Side-chain replacements in a nanobody against a clostridial HIT domain protein

The target was a HIT domain-containing protein from Clostridia: MDCIFCKIANGEIPSSKVYEDDKILAFNDLNPVAPYHILVIPKKHYASILDVPAEEMGIIADIHNAINTIAKEKGFDKTGFRIINNCGEDGGQEVKHIHYHVLAGKKLPNYEAEEK

The starting nanobody, numbered sequentially along its chain, was: QVQLQESGGGLVQAGGSLRLSCAGSGRTFSIFVMAWFRQAPGKEREFVSSIYLRSGGTVYRDSVKGRFTIARDNAANAVYLQMNSLKPEDTAVYYCAAFSKSYDGSYWGQGTQVTVSS

The predicted pose of the binder on its target:
């Protein structure tokens, strides 16, 4: 796969790793918007959540298990965090390899309704 | 499609400097990262540096941190690699790569030879 997140997952492009197992890689975002801004990806390529076959949805559980582990190790399991998965253009997905943002370490902004 | 053209390679003595350029043309609007890779004879291609075109965020291979600087010129659809304090182990063909927001999309240049003599 020539996908940039696939290259990060296979070690070809270095990353600031936070967590890694056989199926999951988590690494720090280069442009964090919070004290913790971690990207969590499956090593297998799926373009988006819509592209994960029903029989493979266990990978999503693996992602959330990794997030729980990270939260406990970093200490933000006690203070709270936000998980974001963007899908498609309107969702703001910029890389066509499914990824979850984990934001923590500060009071996060409330959601705002879009103005007219 | 996207076409990439590298330039600026050459022969230089250890401790010297070179500046590599990579110009992109074609459908470049979906490119979000540009990168440099290198390949020495008989070795696998390895990552050198990358830059996120929107934010300017950079990544470097550990062995080049502090010596190499990647920079972008968004108006020119180009990236540059300033290589200082060059060492014989930096000798390789340097390839420019561009990564598209479209799934599986990557584009590669033909490469430019960098030779560092002792």
């Amino acid at each position: 796969m020539d996908c940039i997140f696939c290259k990060i997952a296979n070690g070809e492009i270095p990353s600031s790793k936070v967590y890694e197992d056989d199926k999951i890689l988590a690494f720090n975002d280069l442009n964090p918007v919070a004290p913790y801004h971690i990207l969590v990806i499956p090593k297998k390529h799926y373009a988006s959540i819509l592209d994960v076959p029903a029989e493979e949805m266990g990978i999503i559980a693996d992602i959330h298990n990794a997030i729980n582990t990270i939260a406990k190790e970093k200490g933000f399991d006690k203070t709270g965090f936000r998980i974001i998965n963007n899908c498609g253009e309107d969702g703001g997905q910029e890389v066509k390899h499914i990824h979850y943002h984990v934001l923590a370490g500060k009071k996060l902004p409330n959601y705002e309704a879009e103005e007219k | 499609q996207v076409q990439l053209q590298e330039s600026g390679g050459g022969l230089v003595q250890a401790g010297g400097s070179l500046r590599l350029s990579c110009a992109g043309s074609g459908r470049t609007f979906s490119i979000f990262v540009m990168a440099w890779f290198r390949q020495a004879p008989g070795k696998e291609r390895e990552f050198v540096s990358s830059i996120y075109l929107r934010s300017g965020g950079t990544v470097y291979r550990d062995s080049v941190k502090g010596r190499f600087t990647i920079a972008r010129d968004n108006a020119a659809n180009a990236v540059y690699l300033q290589m200082n304090s060059l060492k014989p182990e930096d000798t390789a063909v340097y390839y420019c790569a561009a990564f598209s927001k479209s799934y599986d999309g990557s584009y590669w240049g033909q490469g430019t030879q960098v030779t560092v003599s002792s």

All structures and binding outcomes described here were predicted by computer, and none was measured in an experiment.

1. G105N replaced a CDR3 glycine that lay just within reach of target Asp2. The result was a large predicted loss against the parent, meaning the best design so far, here the starting nanobody. The model could not place the variant reliably, leaving the cause unclear.

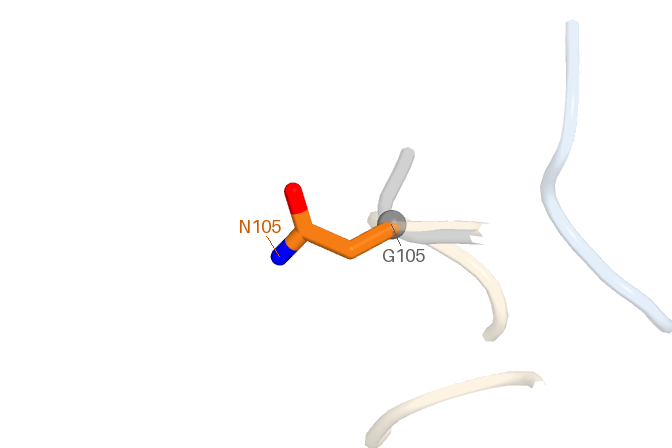
G105N is overlaid on the parent's pose, with old side chains gray and new ones orange; target residues, blue in these close-ups, are too distant to appear here. Each close-up shows one of several predicted models, with close polar atoms joined by dashes; the discussion ignores those that don't recur across predictions.

2. V33S, Y52H and S55N were made together. In CDR1, Val33 had rested against target Ile4; in CDR2, Tyr52 had grazed target Asn31 and Ser55 had hydrogen-bonded to it. This variant ranked far lower and had no dependable pose. Putting polar serine beside a hydrophobic isoleucine may have hurt, but the replacements could not be judged separately.

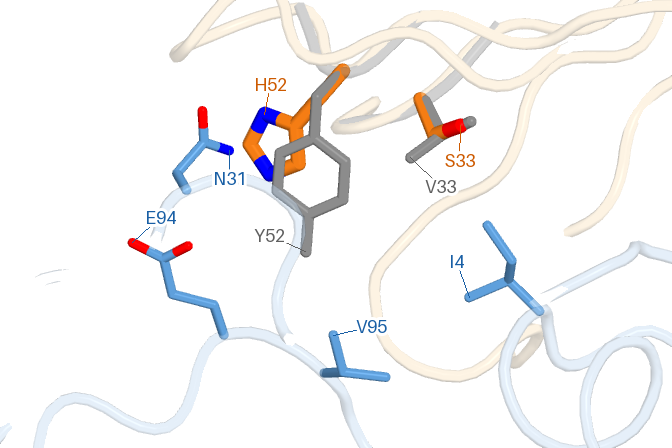
V33S and Y52H are overlaid on the parent's pose near target Ile4, Asn31, Glu94 and Val95.

3. V59F enlarged a CDR2 residue that lightly touched target Pro14 and Leu30. By the model, the variant was less likely to bind. Its placement was uncertain, though an aromatic ring may have been too bulky here.

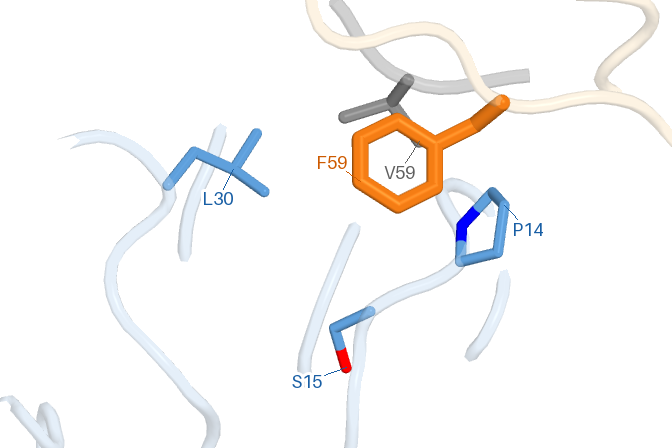
V59F is shown with target Pro14, Ser15 and Leu30.

4. R54A, K101R and D104H altered charged residues. Arg54 in CDR2 had formed a salt bridge with target Glu94. In CDR3, Lys101 had skimmed target Glu94 and Lys96, and Asp104 had skimmed target Asp2, Cys3 and His45. The combination gave a predicted loss. No trustworthy pose emerged, and no single replacement could be blamed.

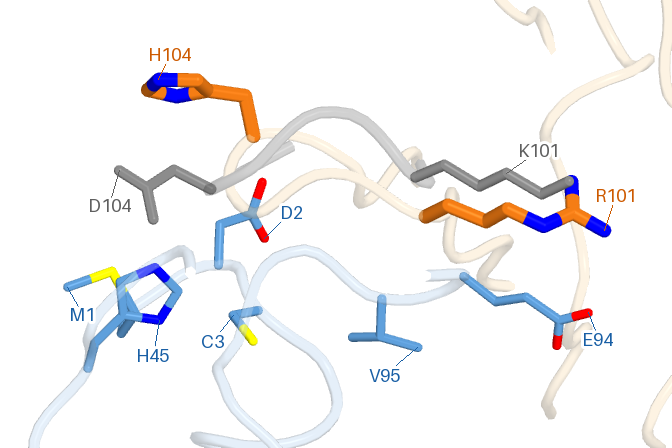
K101R and D104H appear with target Asp2, Cys3, His45 and Glu94.

5. Y52W exchanged the tyrosine that grazed target Asn31 for a larger aromatic residue. This brought a predicted gain, and the variant became the parent. Trp52 packed against target Phe5, Leu30 and Val95, although framework Phe37 lost contact with target Glu12. The broad indole ring probably covered hydrophobic surface that tyrosine had left unused.

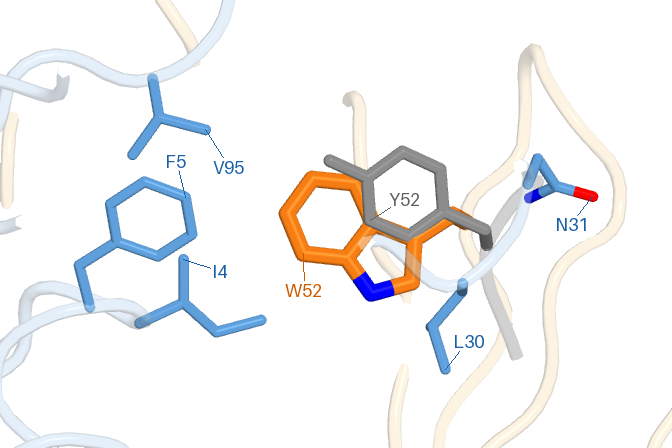
Y52W is shown among target Ile4, Phe5, Leu30, Asn31 and Val95.

6. F99W changed a CDR3 phenylalanine that lay against target Ile4 and Lys7. The variant ranked far higher and was carried forward. Trp99 kept those contacts, reached target Cys3 and hydrogen-bonded to the backbone of target Asp2. Tryptophan offers more surface and a ring NH donor that phenylalanine lacks, and both likely helped.

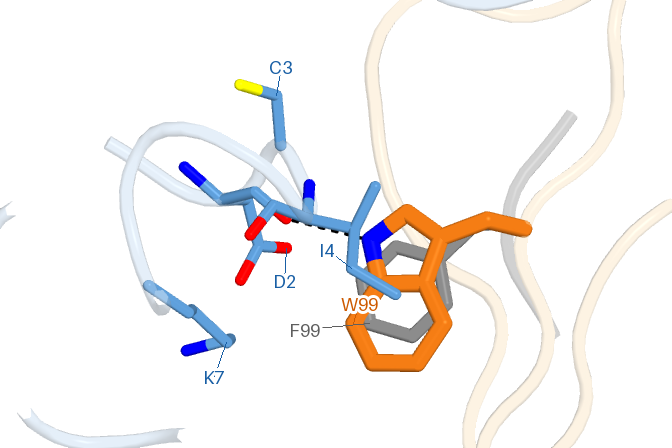
F99W is shown beside target Asp2, Cys3, Ile4 and Lys7.

7. V33L lengthened the side chain resting on target Ile4. A large predicted loss followed. Leu33 still touched that isoleucine and binder Ser106 gained packing on target Asp2, but binder Trp52 lost its own contact with target Ile4. Leucine may have crowded the tryptophan out of a shared space.

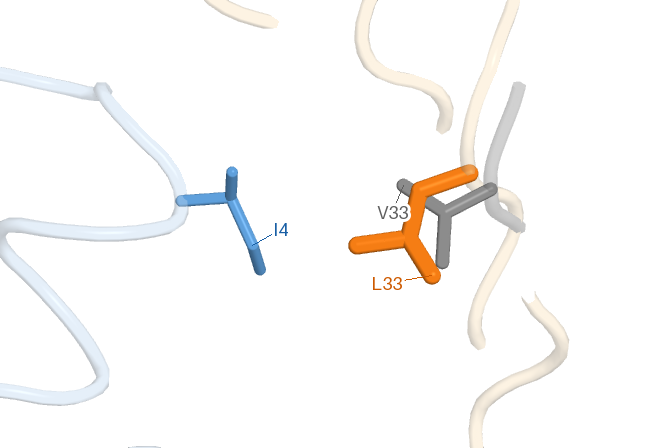
V33L is shown with target Ile4.

8. D104P replaced an aspartate that in this parent packed against target His45. The ranking was essentially unchanged, so the parent stayed. Pro104 only brushed target Asp2 and Cys3, suggesting that the histidine contact contributed little.

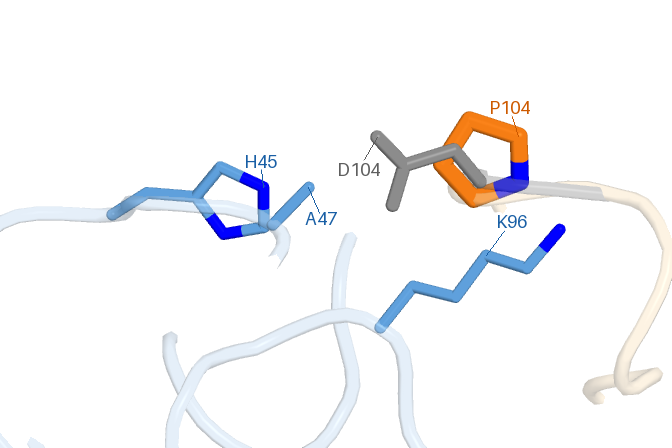
D104P appears with target His45, Ala47 and Lys96.

9. F29S, F32L and S102D were combined. In CDR1, Phe29 had made no lasting target contact, while Phe32 had packed against target Ile4 and Val95; Ser102 in CDR3 had grazed target Lys96. The model judged this variant more likely to bind, and it became the parent. Leu32 lay against target Glu94 and Val95, Ser29 made no steady contact, and Asp102 still only grazed the lysine. Binder Ser55 lost its hydrogen bond to target Asn31, and binder Lys101 lost a salt bridge to target Glu94. A better fit for leucine, or attraction between aspartate and lysine, might explain the gain, but neither was isolated.

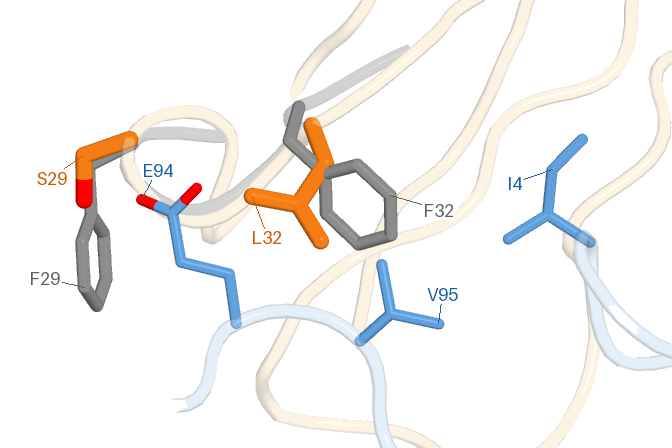
F32L and F29S are shown with target Ile4, Glu94 and Val95.

10. G105D put an acidic residue in place of the glycine bordering target Asp2. The prediction hardly moved, and the parent was kept. Asp105 sat near that like charge, while binder Phe37 gained contact with target Lys7 and binder Ser55 regained its bond to target Asn31. These may have offset the repulsion. The contacts did not explain why asparagine had fared so much worse in the starting design.

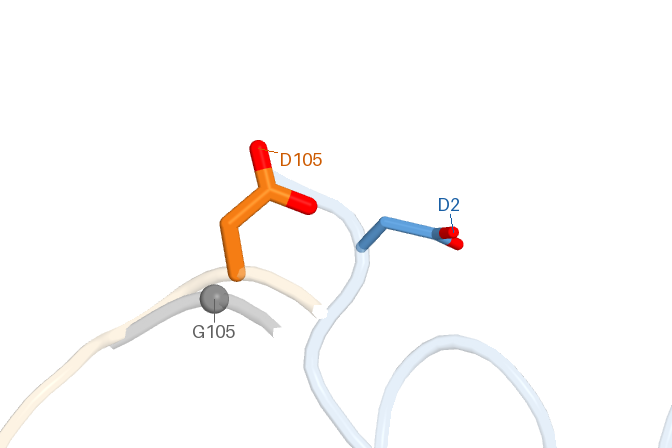
G105D is shown next to target Asp2.

11. D104P was tried again, now in a parent whose Asp104 packed against target Met1 and hydrogen-bonded to target His45. The two designs ranked about level, and proline was not adopted. It gave up both interactions and merely skimmed target Asp2 and Cys3, again implying that the aspartate was dispensable.

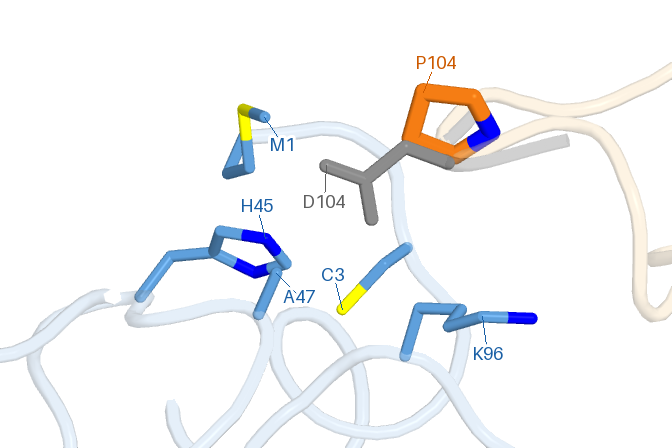
D104P appears with target Met1, Cys3, His45, Ala47 and Lys96.

12. S106Y replaced a small CDR3 residue that hydrogen-bonded to target Asp2. By the model, the variant was far less likely to bind. Tyr106 made a backbone hydrogen bond with that aspartate and packed against it and target Lys7. Binder Ser55 bonded to target Asn31, and binder Trp99 reached target Val95. However, binder Leu32, Phe37 and Trp52 lost their packing on target Val95, Ile13 and Phe5, respectively. The bulky ring probably shifted the nanobody, trading hydrophobic contacts for less useful ones.

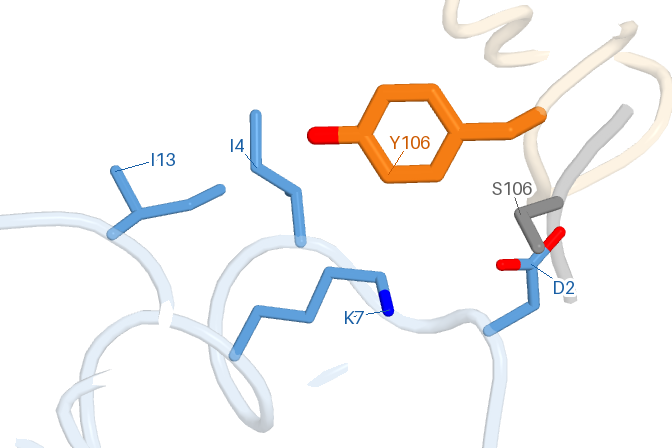
S106Y is shown with target Asp2, Ile4, Lys7 and Ile13.

13. W52M exchanged the tryptophan covering target Ile4, Phe5 and Val95 for a flexible hydrophobic chain. The predicted loss was large. Met52 packed only against target Leu30, and binder Leu32 lost contact with target Val95, although binder Ser55 bonded to target Asn31. Hydrophobicity alone seemed insufficient; the site apparently needed the breadth of the indole.

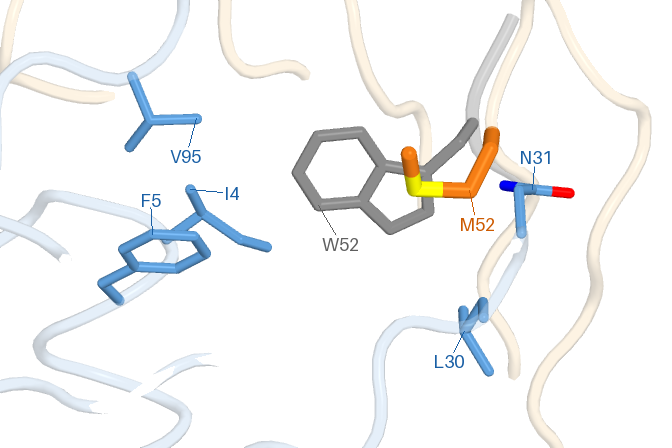
W52M is shown among target Ile4, Phe5, Leu30, Asn31 and Val95.

14. V33A, W52Y and D104P came together. Val33 had touched target Ile4, Trp52 had covered target Ile4, Phe5 and Val95, and Asp104 had engaged target Met1 and His45. The variant fell far below the parent and could not be positioned with confidence. Since proline alone had been neutral, shrinking the side chains around target Ile4 was the likelier cause.

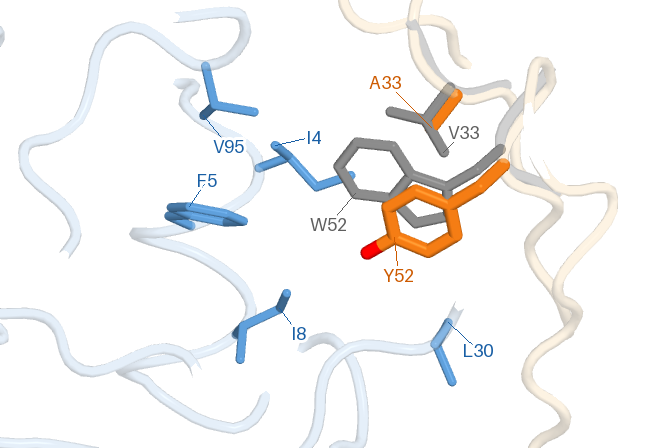
W52Y and V33A appear with target Ile4, Phe5, Ile8, Leu30 and Val95.

15. R54H removed the arginine that formed a salt bridge with target Glu94. There was no clear predicted gain or loss, so arginine remained. His54 made no persistent target contact, while neighboring Ser55 bonded to target Asn31. Either that bond compensated, or the salt bridge was worth little, as is common for ion pairs exposed to water.

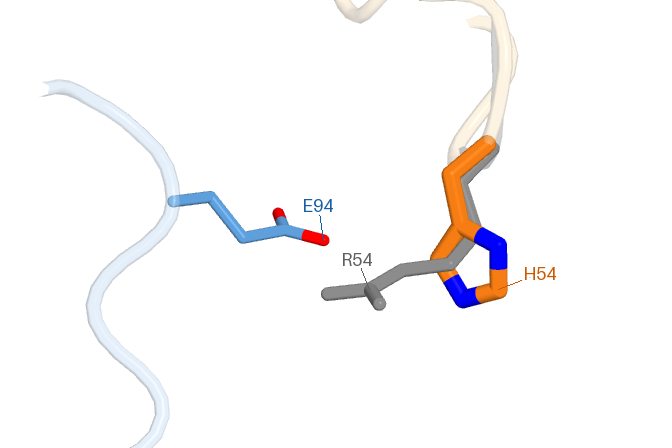
R54H is shown with target Glu94.

16. S106V took away the hydroxyl of the serine hydrogen-bonded to target Asp2. The variant ranked alongside the parent, which was retained. Val106 packed against the aspartate, and binder Val33 lost contact with target Ile4. Taken with the tyrosine result, this suggested that compactness mattered more here than the hydroxyl.

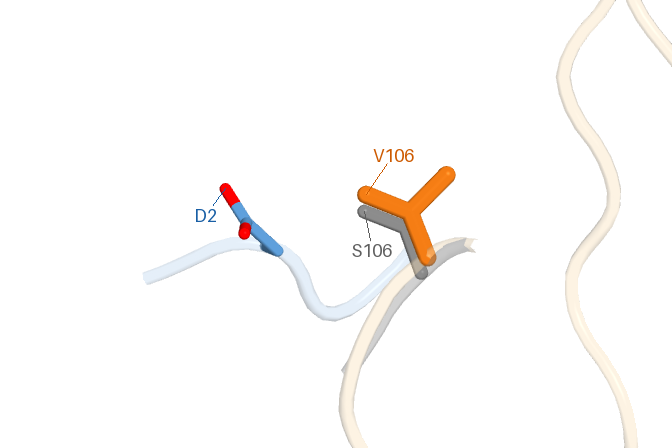
S106V is shown beside target Asp2.

17. S55T, W99A and D102M were introduced at once. Ser55 had rested against target Asn31, and Asp102 had grazed target Lys96. Trp99 had bonded to the backbone of target Asp2 and packed against target Cys3, Ile4 and Lys7. A large predicted loss resulted, with no reliable pose. Removing the indole was the most plausible cause, given its earlier benefit, though the other replacements may have contributed.

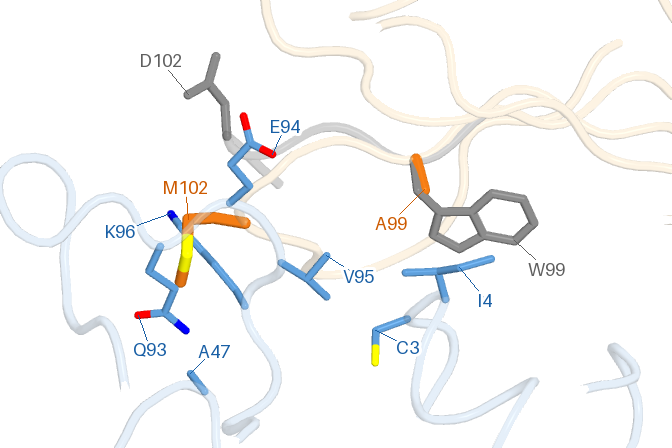
W99A and D102M are overlaid on the parent's pose near target Cys3, Ile4, Glu94, Val95 and Lys96.

18. V59L extended a valine that now packed against target Pro14 and Leu30. The variant ranked lower. Leu59 kept the same partners, but binder Lys101 lost its packing on target Glu94. As with phenylalanine, extra bulk may have disturbed how the nanobody sat, although the local contacts showed no obvious problem.

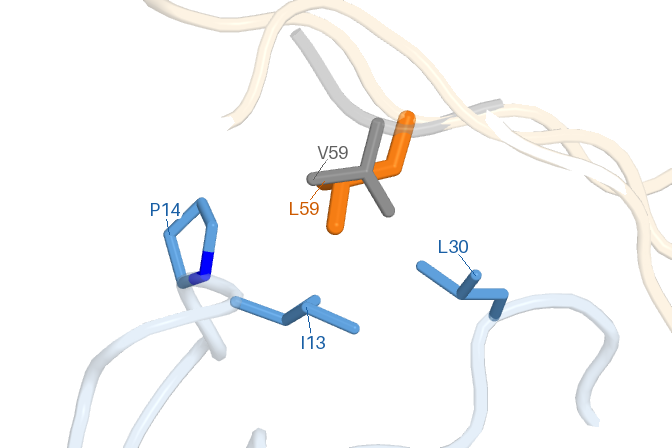
V59L is shown with target Ile13, Pro14 and Leu30.

The best design overall was variant 9, carrying F29S, F32L, Y52W, F99W and S102D. It ranked far higher than the starting nanobody, and its interface was predicted with confidence: QVQLQESGGGLVQAGGSLRLSCAGSGRTSSILVMAWFRQAPGKEREFVSSIWLRSGGTVYRDSVKGRFTIARDNAANAVYLQMNSLKPEDTAVYYCAAWSKDYDGSYWGQGTQVTVSS

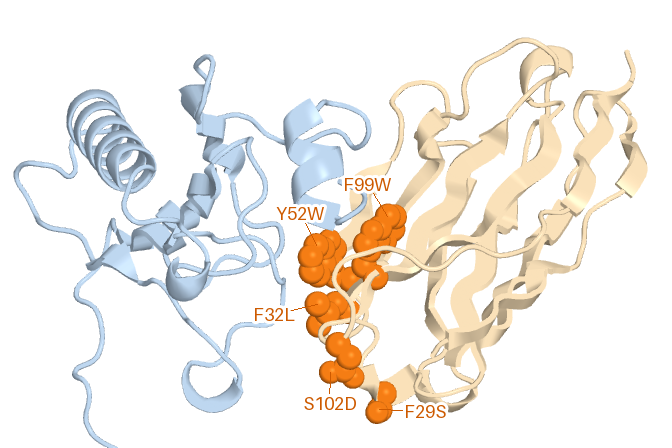
The whole final complex is shown with the target pale blue, the binder pale orange and the replaced side chains as orange spheres.

For this target, the predictions favored broad aromatic side chains at binder positions 52 and 99. Trp52 covered target Ile4, Phe5 and Val95, while Trp99 packed against target Cys3, Ile4 and Lys7 and hydrogen-bonded to the Asp2 backbone. Around them, the model preferred valine at binder position 33, against target Ile4, and at 59, against target Pro14 and Leu30. Position 106 accepted a compact serine or valine beside target Asp2.

Binder Leu32 added packing on target Glu94 and Val95, though it was favored only as part of a combination. Framework Phe37 and Phe47 lay against target Ile13, with Phe47 also reaching Pro14, but neither was varied. The polar contacts of binder Arg54 and Asp104 could each be given up at little predicted cost, and position 105 gave mixed results. The predictions argued most clearly against shrinking either tryptophan and against adding bulk at binder positions 33, 59 or 106.